The target is the anti-sigma F factor antagonist from Clostridia.

Target sequence: MLINIDTMQGAVVVRPAGEIDLGVSERLRTSIDTALEQYETGHLIINLKSVSYIDSSGLGVLLGRYKRLAASGGRVSLVAPMPQVKKILELSGLLRIMGEYRSEEEAVAGAV

Starting nanobody, numbered sequentially along the chain: EVQLVESGGGLVQAGGSLRLSCVASGIDLRNSVNAWYRQPPGNERDWVATIVKGETIYADSVKGRFTVSRDNAKNTLYLQMNSLEPEDTATYYCWDFNALIWGQGTLVTVSS

All structures were computed, as was every judgment of whether a change strengthened, weakened or maintained binding; nothing was measured.

## Trial 1: position 57

Changing I to V at position 57, in the binder's CDR2, left predicted affinity about the same. The isoleucine had rested against the target's L63 and I97, and valine kept both contacts while also touching Y66. This hydrophobic patch apparently accepted a side chain one carbon shorter. The starting design remained the baseline.

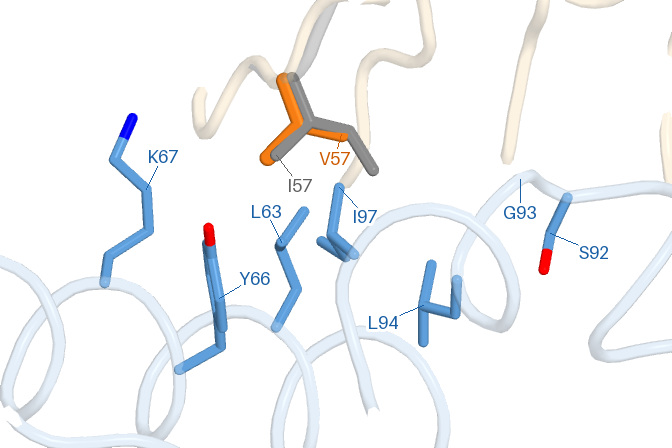
I to V at binder position 57 near target L63, Y66 and I97, with the old side chain in gray, the new one in orange and target residues in blue. Dashes in these pictures mark polar contacts in a single prediction; the description keeps to bonds found in a majority of the models.

## Trial 2: positions 33 and 57

V to Y at position 33, in CDR1, together with I to G at position 57, produced a large predicted loss. The variant could not be placed on the target with confidence. In the baseline, V33 lay against the target's S56 and L59, and I57 against L63 and I97. Tyrosine may have crowded the first site, or glycine may have left the second bare; the pair could not distinguish these possibilities.

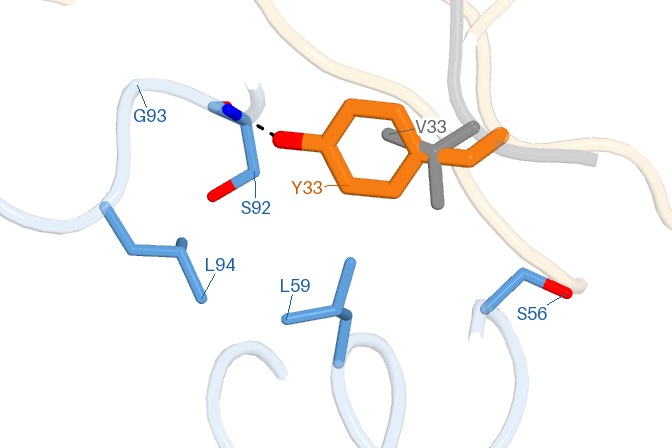
V to Y at binder position 33, with target S56, L59 and S92.

## Trial 3: position 33

For V to F at position 33, the predicted effect was negative. Phenylalanine kept the contact with target L59, gave up S56 and reached across to L91 and S92. The binder's V52 picked up target S56, but its Y37 lost a hydrogen bond to the backbone of target E90, and its F97 came off L59. The ring probably took up room at its neighbors' expense.

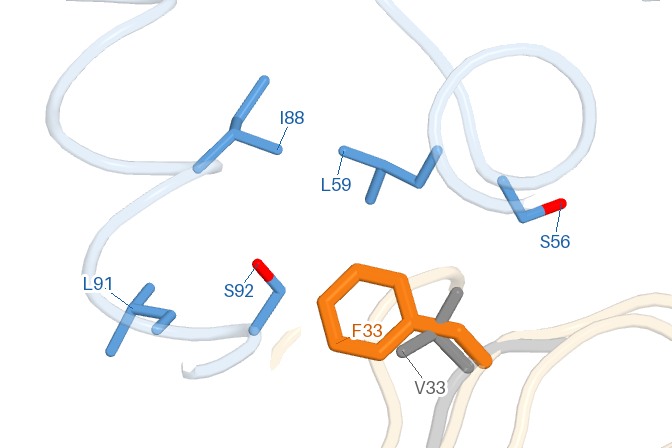
V to F at binder position 33, among target S56, L59, L91 and S92.

## Trial 4: positions 50 and 95

With T to H at position 50 in CDR2 and W to Q at position 95 in CDR3, predicted affinity decreased sharply. No reliable binding mode emerged. The binder's T50 had sat against target S92 and hydrogen-bonded to its backbone, while W95 had covered target L91 and S92. Both changes altered residues facing the same small stretch of helix, one adding bulk and the other removing an aromatic surface, and either could have been responsible.

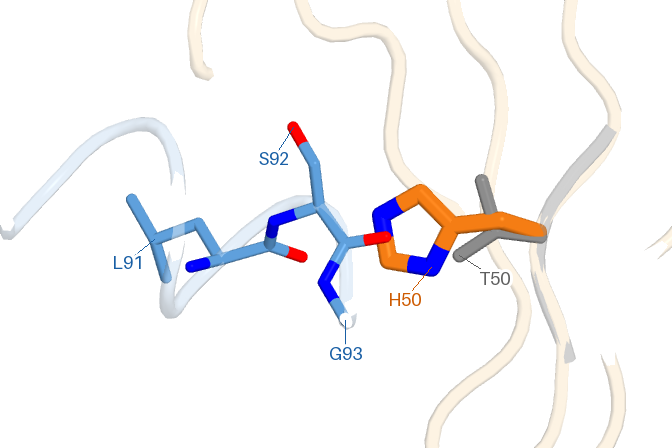
T to H at binder position 50, laid onto the earlier design's pose, with target L91, S92 and G93.

## Trial 5: position 33

V to L at position 33 brought a predicted gain. Valine had touched the target's S56 and L59, whereas leucine touched L59 and S92, spanning two helical segments. Phenylalanine had made that reach too, but leucine did so without costing the neighboring contacts. A branched aliphatic side chain of this length seemed to fit the space well, and the variant became the baseline.

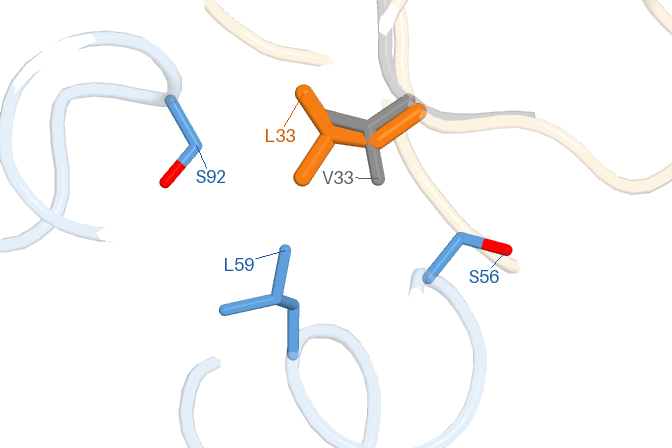
V to L at binder position 33, with target S56, L59 and S92.

## Trial 6: position 32

The change of S to R at position 32, in CDR1, was strongly negative in the prediction. Both residues only grazed target S56, and the differences lay elsewhere. The binder's N31 lost its backbone hydrogen bond to S56, and its Y37 lost the bond to the backbone of target E90. Arginine may have disturbed the loop or the way the nanobody sat, which would explain how a residue with so little direct contact could matter.

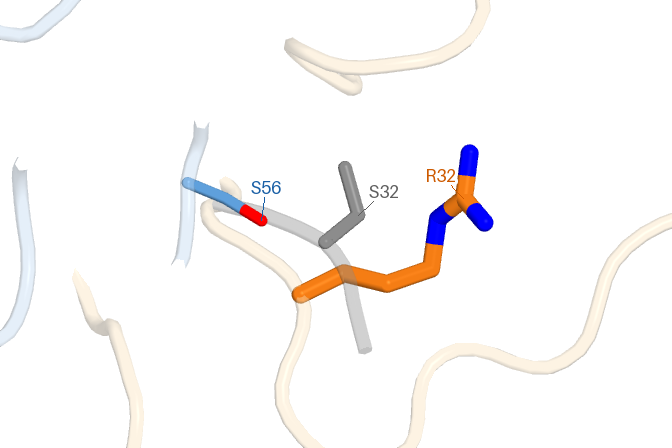
S to R at binder position 32, beside target S56.

## Trial 7: positions 55 and 97

E to D at position 55 in CDR2 was combined with F to L at position 97 in CDR3, and predicted affinity increased. The binder's E55 had touched target L63 and G64 and formed a salt bridge with K67; aspartate lay against L63 and K67 without the bridge. At position 97, leucine retained the target's S56 and I88 but let go of its D55 and L59.

Hydrogen bonding around target S56 also shifted. The backbone bond from binder N31 disappeared, while new bonds came from the L33 backbone and from N98. The smaller leucine may have let the loops settle around this serine, although neither change was isolated. Both were carried into the new baseline.

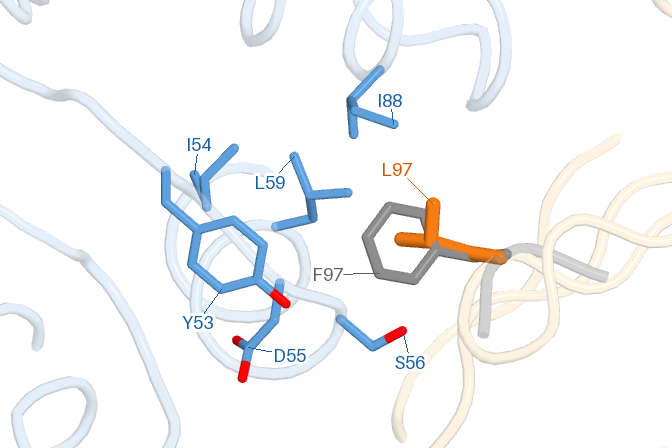
F to L at binder position 97, with target D55, S56, L59 and I88.

## Trial 8: position 52

V to F at position 52, in CDR2, made no appreciable predicted difference. Valine had lain against the target's G60 and L63, and the ring stayed on G60 while exchanging L63 for S56. Glycine leaves an open patch on a helix surface, which may explain why the extra bulk was tolerated. The baseline kept V52.

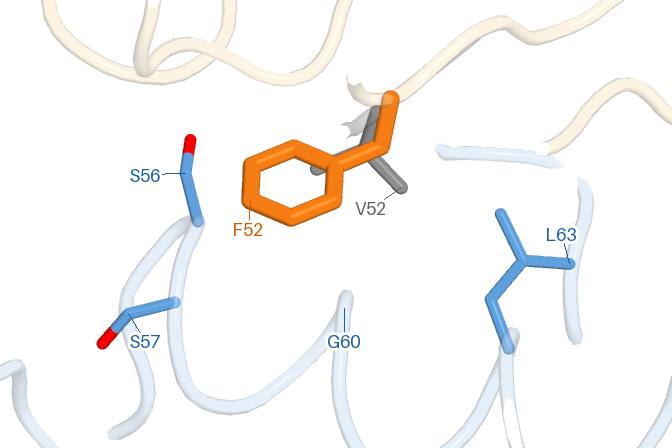
V to F at binder position 52, with target S56, G60 and L63.

## Trial 9: position 52

V to S at position 52 was likewise neutral by the score. Serine only brushed the target's S56, G60 and L63, giving up valine's closer packing, while the binder's L97 gained a contact with target L59. Since a large aromatic and a small polar residue both left the outcome unchanged, packing here probably contributed little. The baseline stood.

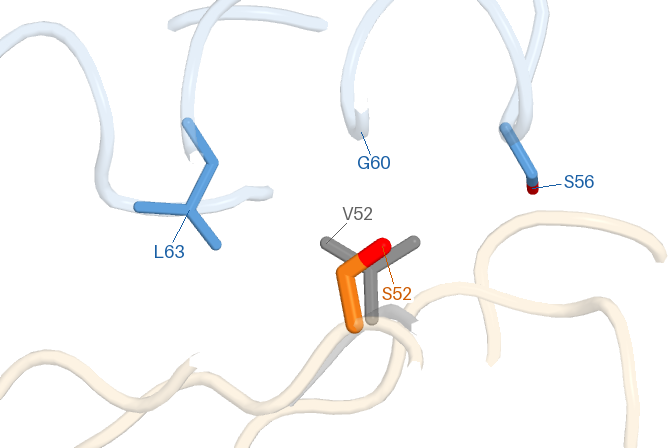
V to S at binder position 52, with target S56, G60 and L63.

## Trial 10: positions 50 and 52

T to Q at position 50 and V to M at position 52 together gave a design that was far inferior by the score. Its placement was too uncertain to read contacts from. The baseline had used T50 to hydrogen-bond with the backbone of target S92, and V52 to cover G60 and L63. Given the tolerance already seen at position 52, the longer glutamine at 50 was the likelier cause, though it was not tested alone.

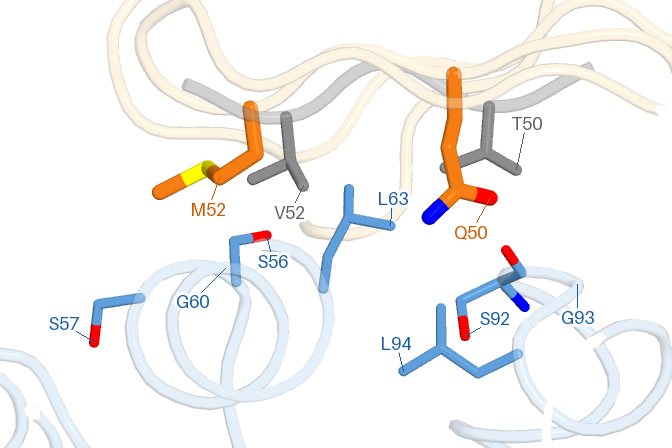
T to Q at binder position 50 and V to M at position 52, with target G60, L63 and S92.

## Trial 11: position 33

After L to M at position 33, predicted affinity fell steeply. Methionine preserved the backbone hydrogen bond to target S56 and the packing against L59 and S92, and the binder's Y37 even added a contact with target L91. The contacts therefore did not explain the loss. Possibly the flexible, unbranched chain filled the space less well than leucine.

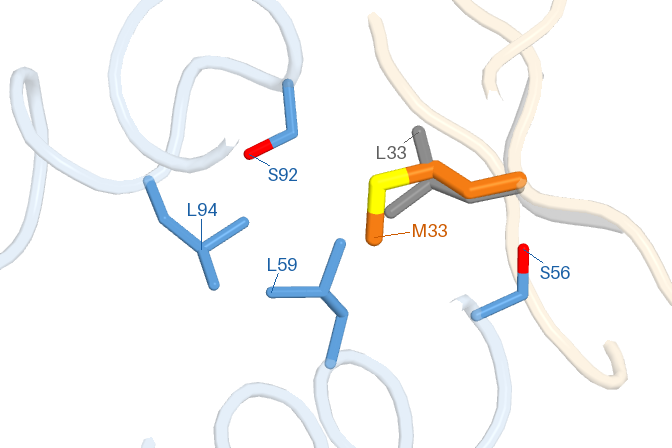
L to M at binder position 33, with target S56, L59 and S92.

## Trial 12: position 33

L to S at position 33 led to a large predicted loss. Serine kept the backbone bond to target S56 and added another hydrogen bond to it, but no longer packed against L59 or S92. The binder's Y37, T50 and L97 gained contacts with target L91, S92 and L59, respectively, while V52 lost G60 and I57 lost Y66. The added polar bond and this rearrangement apparently could not replace a well-fitted hydrophobic side chain.

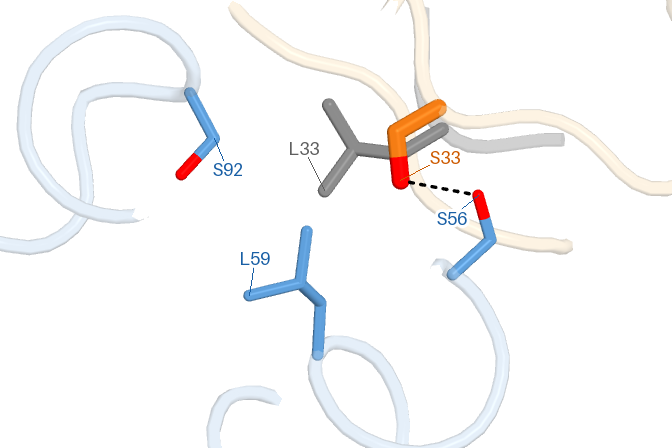
L to S at binder position 33, with target S56, L59 and S92.

## Trial 13: positions 50 and 55

Pairing T to A at position 50 with D to Q at position 55 had a strongly negative predicted effect. Alanine, which has no hydroxyl, lost the hydrogen bond to the backbone of target S92 and scarcely reached that residue. Glutamine kept target L63, left K67 and bonded to the backbone of G60 and G64.

The binder's W47 took up both packing and a backbone hydrogen bond with target S92, V52 shifted from L63 to S56, and I57 lost Y66. Losing the threonine was a plausible cause despite these new bonds, but glutamine may have contributed.

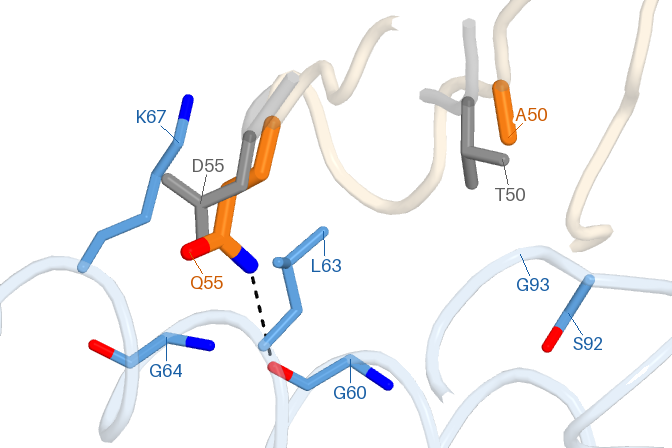
T to A at binder position 50 and D to Q at position 55, with target G60, L63, G64, K67 and S92.

## Trial 14: positions 55 and 99

D to L at position 55, with A to N at position 99 in CDR3, left predicted affinity essentially unchanged. Leucine stayed against target L63 but lost K67, and the binder's I57 came off target Y66. Neither residue at position 99 made a consistent contact. Unless the two changes offset each other, a negative charge near target K67 was dispensable. Neither change was kept.

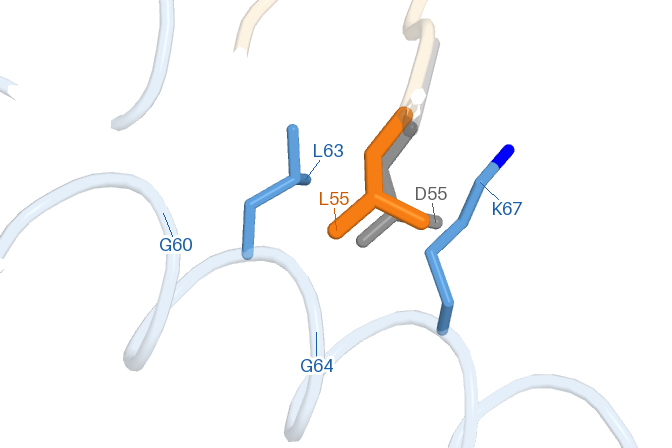
D to L at binder position 55, with target L63, G64 and K67.

## Trial 15: positions 33 and 98

L to R at position 33 and N to R at position 98, in CDR3, made predicted affinity drop substantially. The complex could not be modelled with confidence. In the baseline, both binder residues had hydrogen-bonded to target S56, L33 through its backbone, and L33 had also packed against L59 and S92. A long, charged side chain seemed ill suited to that packing site, although the second arginine's share of the loss was unknown.

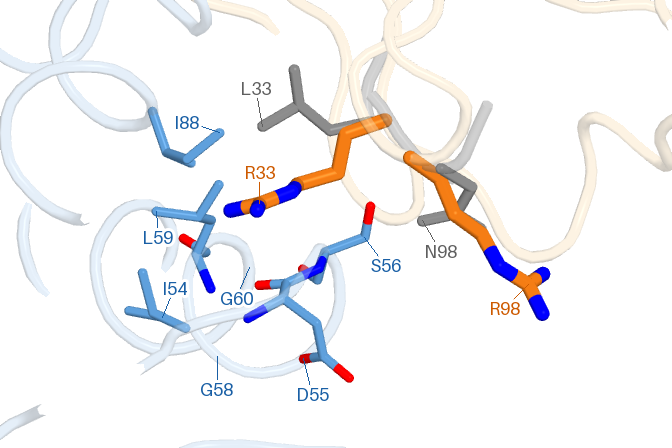
L to R at binder position 33 and N to R at position 98, laid onto the earlier design's pose, with target D55, S56 and L59.

## Trial 16: position 31

For N to D at position 31, in CDR1, the predicted effect was negligible. The binder's asparagine had been only marginally in contact with target S56 since trial 7, and aspartate was no more engaged. A similarly sized residue at the rim probably had little to disturb, even with an added charge. The baseline kept N31.

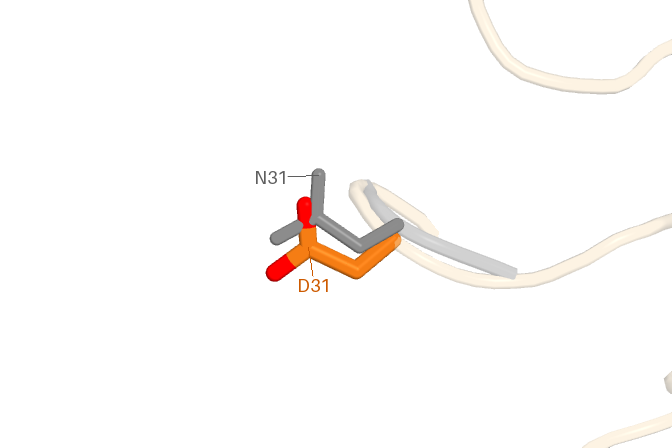
N to D at binder position 31, with no target residue close enough to be drawn.

## Trial 17: position 57

I to V at position 57, now on the baseline from trial 7, again gave neither a predicted gain nor a loss. This time isoleucine had touched the target's L63, Y66 and I97, and valine kept only L63 and I97. The Y66 contact had now come and gone with no clear effect, suggesting that it counted for little. I57 was retained.

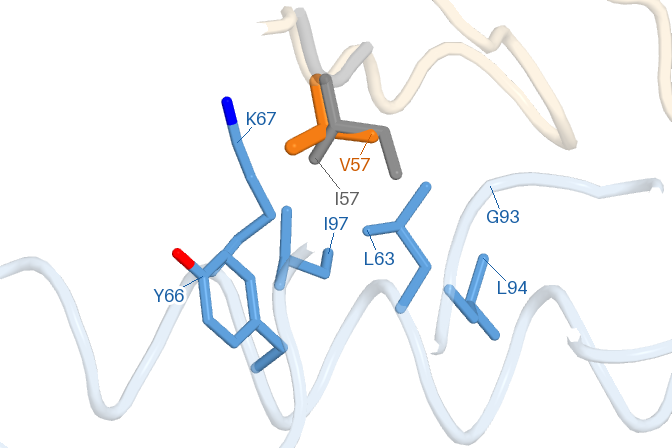
I to V at binder position 57, with target L63, Y66 and I97.

## Trial 18: position 57

With I to F at position 57, the design scored on a par with the baseline. The ring kept the target's L63, Y66 and I97 and added K67. The binder's W47 gained target I97, and the binder's D55 formed a salt bridge with K67 but left L63, while T56 lost its backbone hydrogen bond to K67. These exchanges may have cancelled out, and the change was not adopted.

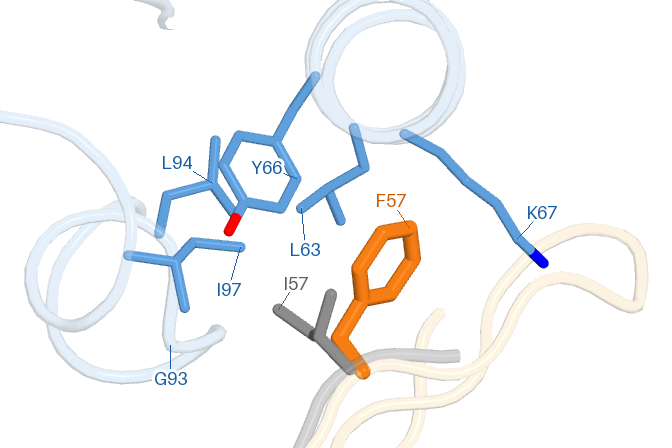
I to F at binder position 57, with target L63, Y66, K67 and I97.

## Trial 19: positions 50 and 97

T to E at position 50, alongside L to F at position 97, was markedly inferior by the score. Glutamate lost the hydrogen bond to the backbone of target S92 and only skimmed L63, S92, G93 and L94, while the binder's W47 came off target G93. Phenylalanine kept the target's I88 and traded S56 for its D55 and L59. A carboxylate cannot donate a hydrogen bond as threonine does and would be poorly placed among leucines, but restoring F97 also undid part of trial 7, so the cause remained ambiguous.

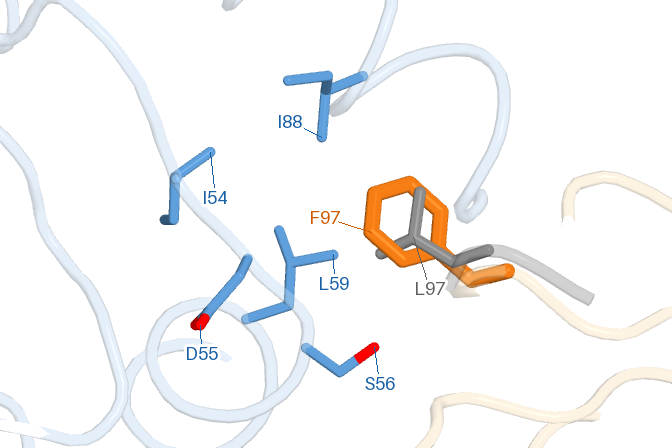
L to F at binder position 97, with target D55, S56, L59 and I88.

## The resulting design

The best design overall was the baseline from trial 7, which carried V to L at position 33, E to D at position 55 and F to L at position 97. Its predicted affinity was far above that of the starting nanobody, and its interface was modelled with confidence.

Final sequence: EVQLVESGGGLVQAGGSLRLSCVASGIDLRNSLNAWYRQPPGNERDWVATIVKGDTIYADSVKGRFTVSRDNAKNTLYLQMNSLEPEDTATYYCWDLNALIWGQGTLVTVSS

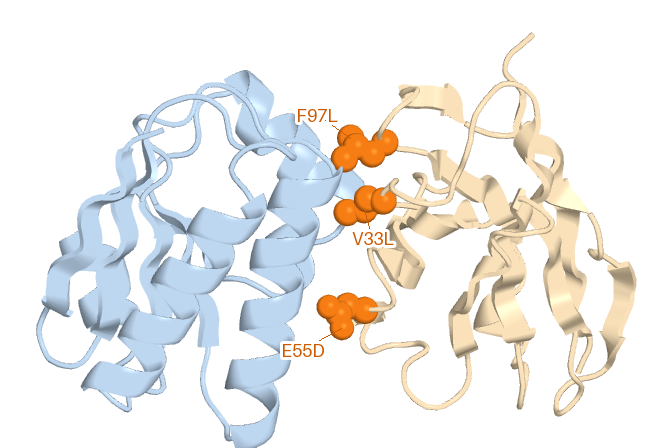
The whole final complex, with the target in pale blue, the binder in pale orange and the side chains that differ from the start as orange spheres.

## What this target asks of a binder

The predictions favored a branched aliphatic residue at binder position 33, between the target's L59 and S92. Leucine did best, ahead of valine, while phenylalanine, methionine and serine each did worse than the residue they replaced. They also favored keeping T50, with its hydrogen bond to the backbone of target S92. Every variant that replaced it suffered a large predicted loss, although each carried a second change. Around target S56, the preferred arrangement had hydrogen bonds from the binder's L33 backbone and N98, with L97 against S56 and I88; that leucine's advantage was seen only together with the binder's D55.

The rest of the modelled interface leaned on the framework. The binder's Y37 bonded to the backbone of target E90 and L91, D46 formed a salt bridge with R96, and W47 lay against G93 and R96, though none of the three was varied. In CDR3, W95 covered target L91, and in CDR2 the T56 backbone bonded to K67.

The predictions allowed more freedom at binder positions 31, 52, 55 and 57. Position 31 accepted aspartate, 52 accepted serine or phenylalanine, 55 appeared not to need a charge, and 57 took valine, isoleucine or phenylalanine against target L63 and I97. They argued against arginine at position 32, against aromatic, unbranched or polar side chains at 33, and against giving up well-fitted packing there merely to add a hydrogen bond.